Reshaping a nanobody against a Burkholderiaceae membrane protein

An arginine stands out at this site on a Burkholderiaceae membrane protein, a positive charge on a strand beside a patch of valine, leucine and alanine. The binder was a nanobody, numbered here sequentially, as is the target. Nothing was measured: every structure and outcome below was computed.

Target sequence: MPLRSLLRRAANCALAGAIGLAAAPAFARPGIDGVRFDPARTVRYQCDEGKQLTVRYFNSTDNQIAILRLDGKPLLFVSVLTGSGARYAHGAHLWITKGDEGMLEDLTKGENAPPVYANCRAVK

Starting nanobody: QVQLVESGGGLVQAGGSLRLSCTASGYTFSDDTMAWYRQAPGKERELVAAIIGEDYKAYADSVKGRFTISRDNTKNTVSLQMDSLKPEDTAVYYCNARGEFYRTVAHYKFWGQGTQVTVSS

Predicted starting complex, target first:
């Protein structure tokens, strides 16, 4: 019995090429005058009103910063000394965290305005 | 129970200086956010300066280089040094504190009664 390996028409599946061999983005080392940061720690937060916020934390021995994307712009927030939790500032914006919770305040908003991002919780 | 009391307002001629102080009671603000806001008649209350944590400072563009915010945690006091005063700086100045992170309701913001600053031409 001939074994016809059969024909699969082979489905010329070949092919298909994947095209997307995306070039890896070029990674410049983040550095500012000799300050070197560890790789970013990315945290996604789910906040009130269906809002989401992604924060990238960068640390070195003596420096901590966070990158928040607000209104389509990445903004650098610097760590500010605090008694508990963590506090980061950019201009009049204040990102406050403790444990897996956070909130973003805008100090320029009216005296009765709620936080811009309220009751944020880290998502795993 | 928390009280913020402003002092140091008054009448001064343009080009002059004033120093405002705000002392808290019933609340310890060692590294909380403290701020000064002002409100001129018929206008909304606007941020003047904030001190965040120990020494991070933010200023409205209209006062940069003229006003300096500072805090003294041993006296539970935040101050605003106002130099080169202009008539448009005339307003009621309010001290503000933002309380503990764990409070997410409206009372996490505390306000003083205000102190009048009047800058004459």
């Amino acid at each position: 019995m001939p074994l016809r390996s059969l024909l699969r028409r082979a489905a010329n599946c070949a092919l298909a090429g994947a095209i997307g061999l995306a070039a890896a983005p070029a990674f410049a080392r983040p550095g500012i005058d000799g300050v070197r940061f560890d790789p970013a720690r990315t945290v996604r937060y789910q906040c009130d009103e269906g809002k989401q916020l992604t924060v990238r934390y960068f640390n070195s021995t003596d420096n901590q910063i966070a990158i928040l994307r607000l209104d389509g712009k990445p903004l650098l927030f610097v760590s500010v000394l605090t008694g508990s939790g963590a506090r980061y500032a950019h201009g009049a914006h204040l990102w406050i965290t403790k444990g897996d919770e956070g909130m973003l305040e805008d100090l320029t908003k009216g005296e009765n305005a709620p936080p811009v991002y309220a009751n944020c919780r880290a998502v795993k | 129970q928390v009280q913020l009391v402003e002092s140091g307002g008054g009448l001064v001629q343009a080009g002059g200086s004033l120093r405002l102080s705000c002392t808290a009671s019933g609340y310890t603000f060692s590294d909380d956010t403290m701020a000064w806001y002002r409100q001129a008649p018929g206008k909304e209350r606007e941020l003047v300066a904030a001190i965040i944590g120990e020494d991070y400072k933010a200023y409205a563009d209209s006062v940069k280089g003229r006003f300096t915010i500072s805090r003294d945690n041993t006296k539970n006091t935040v101050s605003l040094q106002m130099d080169s005063l202009k008539p448009e700086d005339t307003a009621v100045y309010y001290c503000n504190a933002r309380g503990e992170f764990y409070r997410t309701v409206a009372h996490y913001k505390f306000w003083g009664q205000g102190t009048q600053v009047t800058v004459s031409s």

That arginine, the target's Arg87, faced the binder's CDR1. CDR2 covered the hydrophobic patch, while CDR3 reached the target's Ile96, Glu105 and Leu107. A script chose the swaps, always in the binder, and each variant was compared with the working design, meaning the best so far.

The first variant was p.Asp31Glu/p.Gly53Arg/p.Tyr56Phe. In CDR1, Asp31 touched the target's Thr82 and made a backbone hydrogen bond to Arg87. In CDR2, Gly53 grazed the target's Val80, Leu81 and Arg87, while Tyr56 covered Val78, Val80 and Ala89 and hydrogen-bonded to the Gly91 backbone. The model suggested that these swaps left affinity lower than before. No reliable pose emerged, so crowding by the new arginine and loss of the tyrosine hydroxyl were only possible explanations.

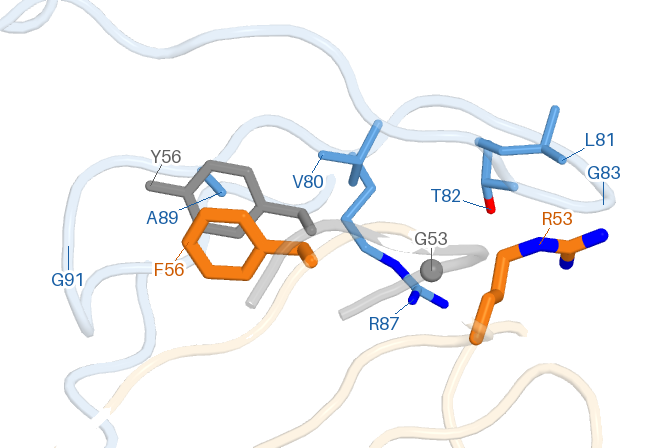
The p.Tyr56Phe and p.Gly53Arg sites near target Val80, Arg87 and Gly91, with old side chains gray, new ones orange and target residues blue. These views use one predicted model apiece and draw its polar contacts as dashes; the text goes by what most predictions agree on, which may be fewer bonds.

Next came p.Asp31Glu/p.Asp32Thr/p.Tyr108Phe. Alongside Asp31, the binder's Asp32 formed a salt bridge with the target's Arg87, and Tyr108 in CDR3 leaned on the target's Glu105. According to the prediction, the binder held the target about as well as before. Glu31 only brushed the target, and Thr32 and Phe108 made no lasting contact, suggesting that the old interactions contributed little. The starting design stayed.

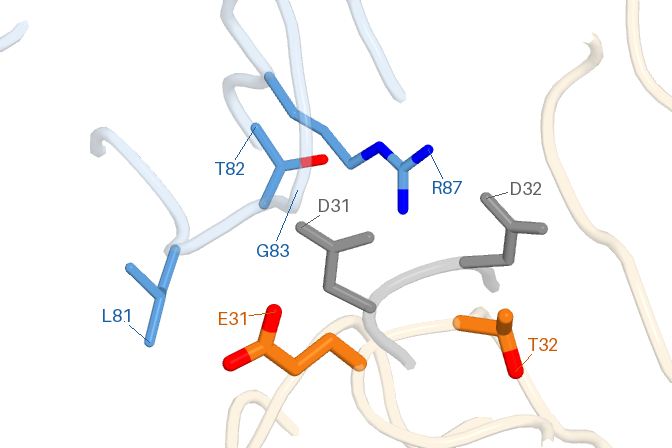
The p.Asp31Glu and p.Asp32Thr sites beside target Thr82, Gly83 and Arg87.

The variant p.Asp31Asn/p.Tyr56Val/p.Thr104His altered Asp31 at the target's Thr82, Tyr56 on the hydrophobic patch, and Thr104 in CDR3, which skimmed the target's Asn119. The computed outcome was a less stable complex, without a dependable pose. Valine may have been too short to cover the patch, though the swaps could not be separated.

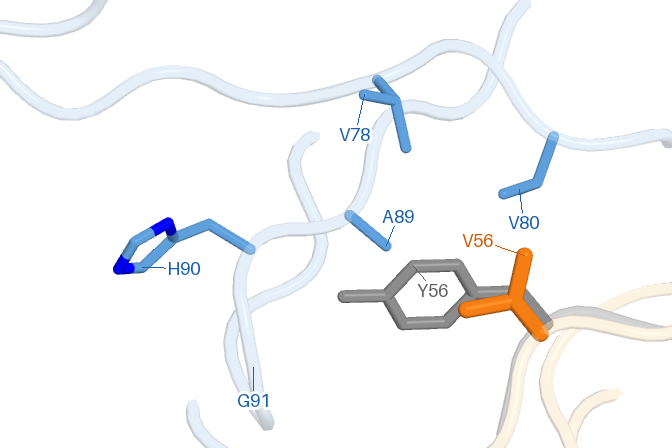
The p.Tyr56Val site with target Val78, Val80 and Ala89.

In p.Ala58Val, the residue replaced was a CDR2 alanine that hardly reached the target's Gly91 and Ala92. The model put affinity higher than before. Val58 settled against both residues, although the binder's Tyr56 lost its hydrogen bond to Gly91. The extra methyl groups probably filled a gap against this loop of small residues. This became the working design.

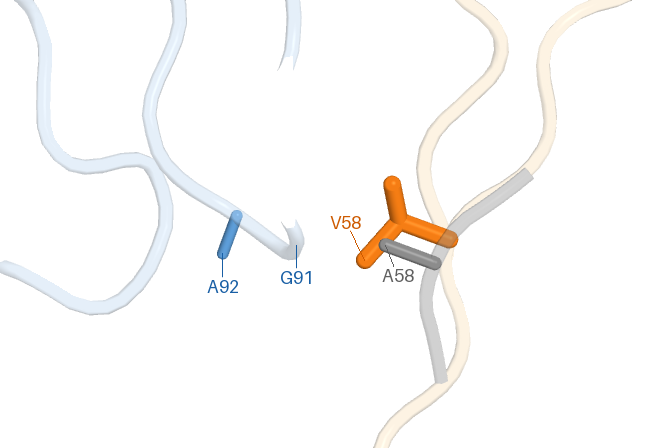
The p.Ala58Val site facing target Gly91 and Ala92.

Then p.Arg98Ser replaced a CDR3 arginine that formed a salt bridge with the target's Glu105 and lay against Leu107. The prediction made the binder far worse at holding the target. Ser98 had no persistent contact. The binder's Lys109 took up the bridge to Glu105, but its Phe101 left the target's Ile96 and its Tyr108 left Glu105. Arginine apparently supported the surrounding loop as well as supplying charge.

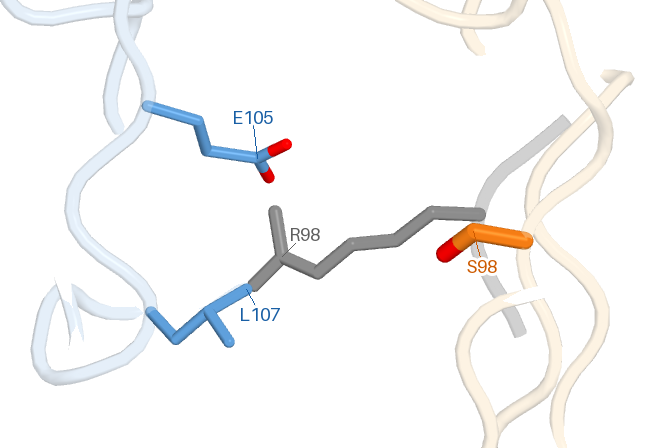
The p.Arg98Ser site with target Glu105 and Leu107.

With p.Arg98Pro, the same link to the target's Glu105 and Leu107 was swapped. The complex was computed to be greatly destabilized, and no trustworthy pose was found. Proline lacks arginine's reach and charge, and its ring may also have strained the base of CDR3.

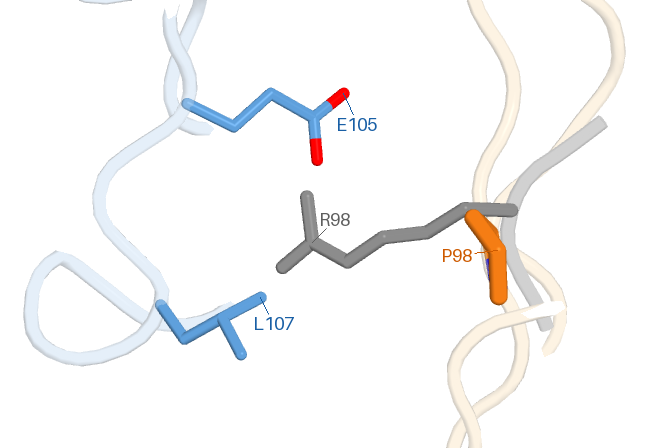
The p.Arg98Pro site with target Glu105 and Leu107.

The pair p.Asp31Ala/p.Tyr56Arg followed. Asp31 now touched the target's Thr82 and Gly83, hydrogen-bonding to the latter's backbone, and Tyr56 still covered the patch. Modelled affinity fell. Ala31 lost steady contact and Arg56 kept only the target's Ala89, although the binder's Glu100 moved against Gly83. A flexible, charged side chain was probably a poor cover for the valines, but either swap could have contributed.

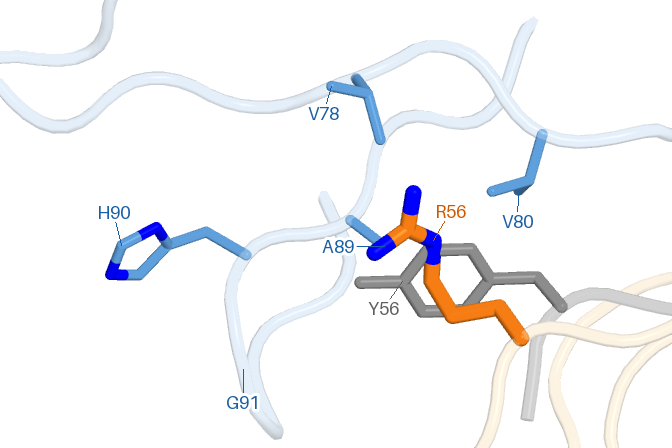
The p.Tyr56Arg site over target Val78, Val80 and Ala89.

Within CDR3, p.Arg98Tyr/p.Phe101Ser/p.Lys109Glu changed Arg98 at the target's Glu105, Phe101 on the target's Ile96, Thr97 and Gly102, and Lys109, which hydrogen-bonded to the target's Ala113 backbone. The binder was predicted to hold the target much less well. No pose was convincing. Removing an aromatic contact and positive charges while adding an acid near the target's glutamates offered several plausible causes.

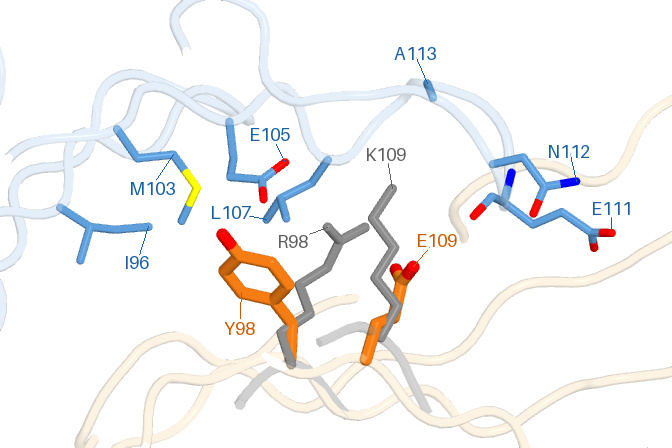
The p.Lys109Glu and p.Arg98Tyr sites, overlaid on the earlier design's pose, with target Glu105, Leu107 and Ala113.

The variant p.Asp32Ser/p.Arg98Lys/p.Lys109Asp replaced the partners of the target's Arg87, Glu105 and Ala113, respectively. The calculation showed a strongly destabilized complex with no settled pose. Keeping a positive charge at binder position 98 was not enough here. Arginine's broad guanidinium group may have mattered, though the new Asp109 could also have been repelled by the target's nearby acids.

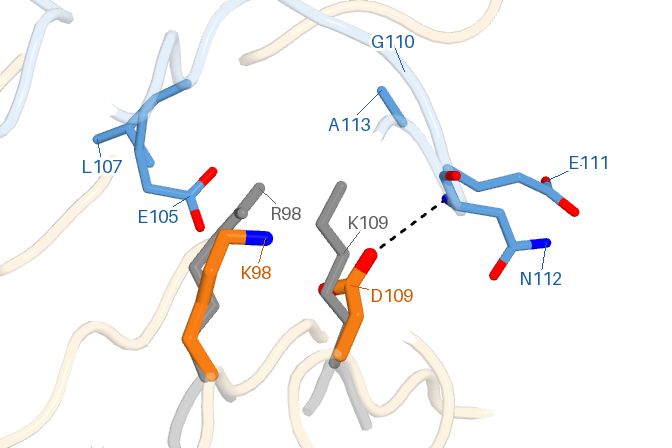
The p.Arg98Lys and p.Lys109Asp sites near target Glu105, Glu111 and Ala113.

In p.Val58Glu/p.Tyr108Leu, the old valine rested on the target's Gly91 and Ala92, and the tyrosine touched Pro115 and Glu105, hydrogen-bonding to the latter. The model suggested lower affinity. Glu58 still met the same loop, while Leu108 made no stable contact. An acid without a charged partner, the lost tyrosine contacts, or both could have been responsible.

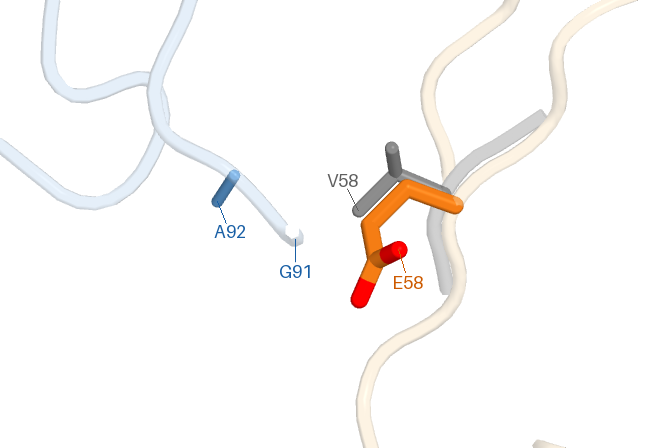
The p.Val58Glu site against target Gly91 and Ala92.

Next was p.Asp32Tyr/p.Ile52Arg/p.Tyr56Asp. Asp32 paired with the target's Arg87, Ile52 in CDR2 nestled against the target's Val80, Leu94 and Leu107, and Tyr56 covered the adjoining patch. According to the prediction, the hold on the target became far weaker. The pose was unresolved, but burying charged groups against nonpolar side chains would be expected to cost heavily.

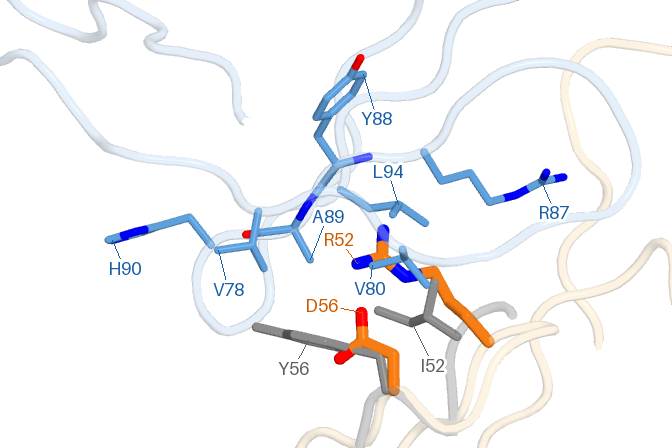
The p.Ile52Arg and p.Tyr56Asp sites, overlaid on the earlier design's pose, with target Val78, Val80, Arg87 and Leu94.

The swaps p.Arg98Met/p.Thr104Met replaced the arginine on the target's Glu105 and Leu107 and a threonine with no regular contact. The computed complex was much less stable and had no credible pose. Methionine offers length without charge or strong hydrogen bonding, so the result fitted a need for arginine's full side chain.

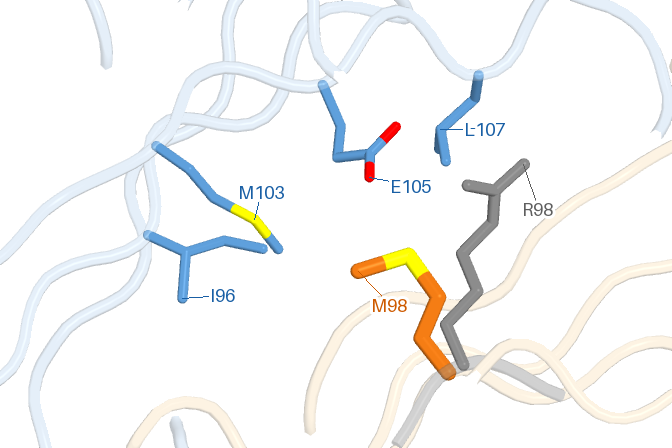
The p.Arg98Met site among target Ile96, Glu105 and Leu107.

Back in CDR1, p.Asp31Thr/p.Asp32Ala removed the aspartate on the target's Thr82 and Gly83 and the one bridging to Arg87. The model left affinity higher than before. Thr31 fitted against the target's Leu81 and Thr82 and made a backbone hydrogen bond to Arg87, which Ala32 only grazed. The binder's Tyr56 regained its Gly91 bond, and its Glu100 hydrogen-bonded to the Gly83 backbone. Closer packing seemed to outweigh the lost bridge, and both swaps entered the working design.

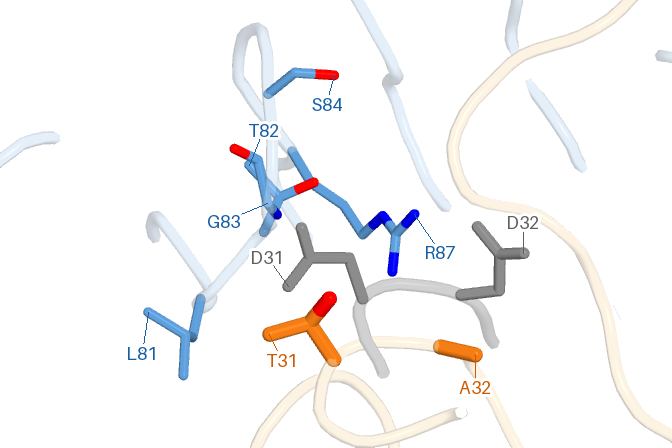
The p.Asp31Thr and p.Asp32Ala sites by target Leu81, Thr82 and Arg87.

Then p.Thr31Glu/p.Phe101His changed that threonine and the binder's Phe101, which now lay across the target's Ile96, Thr97, Lys98, Glu101 and Met103. The predicted hold weakened. Glu31 made only a hydrogen bond to the target's Gly83 backbone, and His101 had no steady partner. The binder's Glu100 gained a bridge to Arg87, but this apparently did not repay the lost packing.

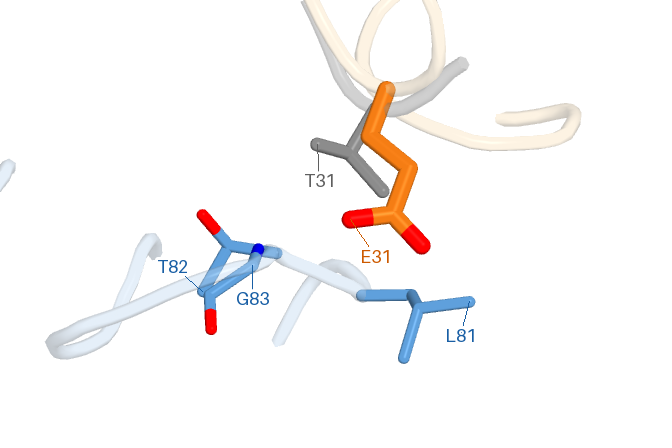
The p.Thr31Glu site near target Leu81, Thr82 and Gly83.

The variant p.Phe101Leu/p.Arg103Met/p.Tyr108Met replaced the same ring, an arginine that bridged to the target's Glu101 close to the like-charged Arg121, and a tyrosine now scarcely touching Glu105. Computed stability was about unchanged. Leu101 and Met108 made no lasting contacts, but the new Met103 met the target's Lys98. The binder's His107 also reached the target's Met103 and Glu105, and its Glu100 bonded to Thr82. Gains and relieved repulsion may have offset the losses. The swaps were not kept.

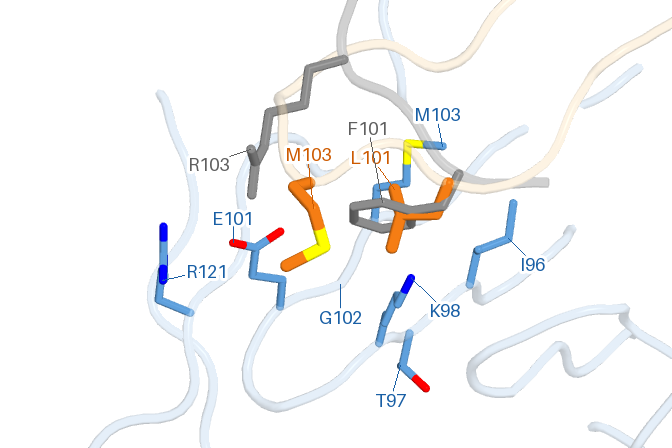
The p.Phe101Leu and p.Arg103Met sites with target Ile96, Lys98, Glu101 and Arg121.

On its own, p.Phe101Tyr added a hydroxyl to the ring spanning the target's Ile96 to Met103 surface. The model left affinity roughly where it was. Tyr101 covered much the same area, while the binder's Glu100 lost a hydrogen bond to the target's Ser84 backbone. The ring seemed to do the work either way, and phenylalanine stayed.

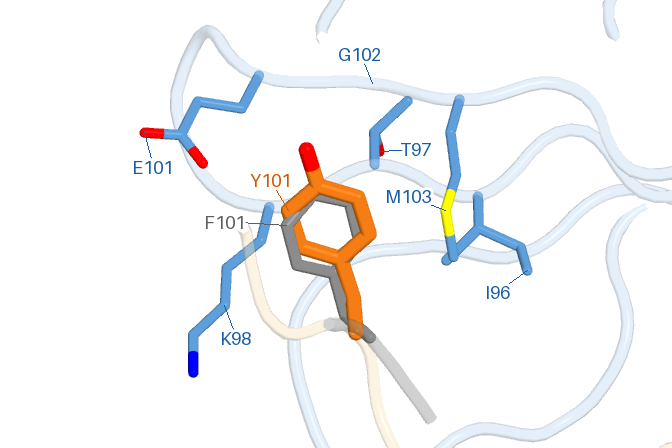
The p.Phe101Tyr site over target Ile96, Lys98 and Met103.

In p.Thr33Ala/p.Glu100Asp/p.Thr104Asp, Thr33 of CDR1 had touched the target's Leu107 and Thr104 had no steady partner. Glu100 of CDR3 had hydrogen-bonded to the target's Gly83 and Ser84 backbones and, through its own backbone, to Arg87. The prediction made the binder far better at holding the target. Asp100 kept the Gly83 and Ser84 bonds and added a hydrogen bond to Thr82 and a salt bridge to Arg87, which the binder's Gly99 backbone also engaged. Ala33 grazed Arg87, Asp104 stayed free, and the binder's Ile52 left Leu107. The shorter acid plausibly fitted this loop better, perhaps with room made by alanine, but no swap was isolated. All were carried into the working design.

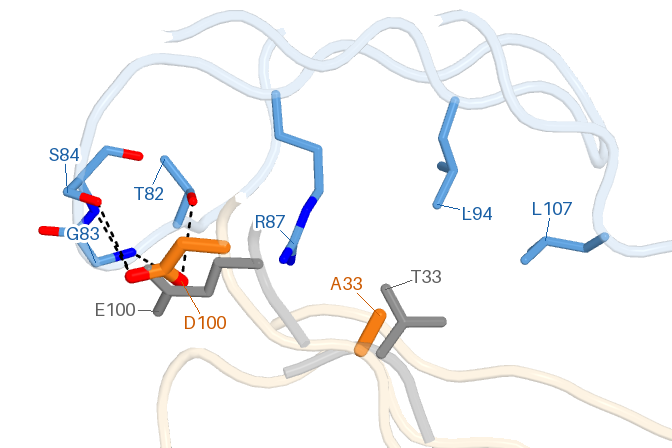
The p.Glu100Asp and p.Thr33Ala sites around target Thr82, Ser84, Arg87 and Leu107.

The pair p.Thr31Trp/p.Phe101Gln replaced the threonine on the target's Leu81, Thr82 and Gly83 and the ring on its Ile96 to Gly102 stretch. The computed outcome was a greatly destabilized complex. Trp31 kept only the backbone bond to Arg87, and Gln101 just brushed the target's Lys98. The binder's Ile52 regained Leu107, but its Gly99 bond, Asp100 packing and Arg103 bridge were lost. Bulk in CDR1 and a polar replacement for the ring may both have unsettled CDR3.

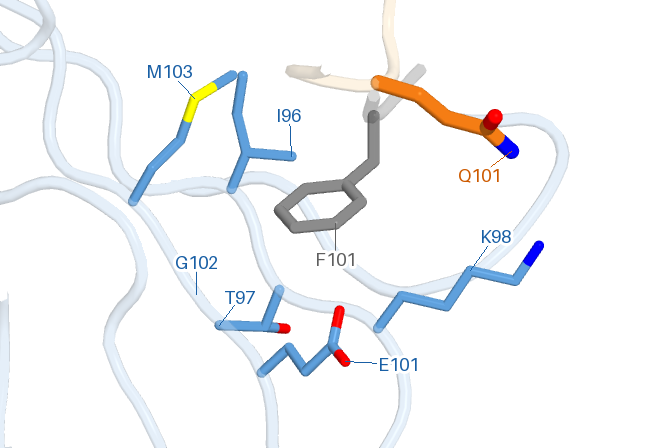
The p.Phe101Gln site with target Ile96, Lys98 and Glu101.

The best design overall therefore carried p.Asp31Thr/p.Asp32Ala/p.Thr33Ala/p.Ala58Val/p.Glu100Asp/p.Thr104Asp. It was predicted to bind far better than the start, with a confidently modelled interface.

Final nanobody: QVQLVESGGGLVQAGGSLRLSCTASGYTFSTAAMAWYRQAPGKERELVAAIIGEDYKVYADSVKGRFTISRDNTKNTVSLQMDSLKPEDTAVYYCNARGDFYRDVAHYKFWGQGTQVTVSS

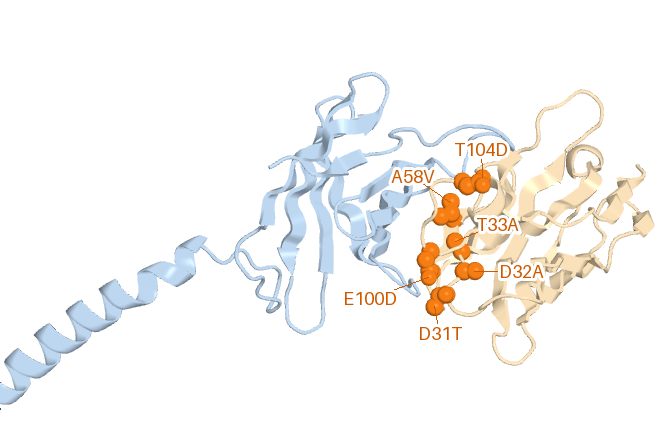
The whole final complex, with the target pale blue, the binder pale orange and side chains that differ from the start as orange spheres.

The predictions favored a binder that met the target's Arg87 and neighboring Thr82 to Ser84 loop with a short acid at position 100, accompanied by threonine at 31 and small residues at 32 and 33. They favored nonpolar cover from Ile52, Tyr56 and Val58 over the target's Val78, Val80, Leu94 and Ala92. Phenylalanine or tyrosine suited binder position 101, although leucine was tolerated alongside other swaps. The binder's framework residues Tyr37 and Leu47 held the target's Leu107, with Arg45 and Trp111 at its Glu111.

The predictions also favored keeping the binder's Arg98. Every variant replacing it fared far worse, even though in the final model it lay on the target's Leu107 while the binder's Lys109 bridged to Glu105. The other changes to avoid, judging from combined swaps, were charges at binder positions 52, 56 and 58, acids at 109, bulk at 31 and polar replacements for the ring at 101.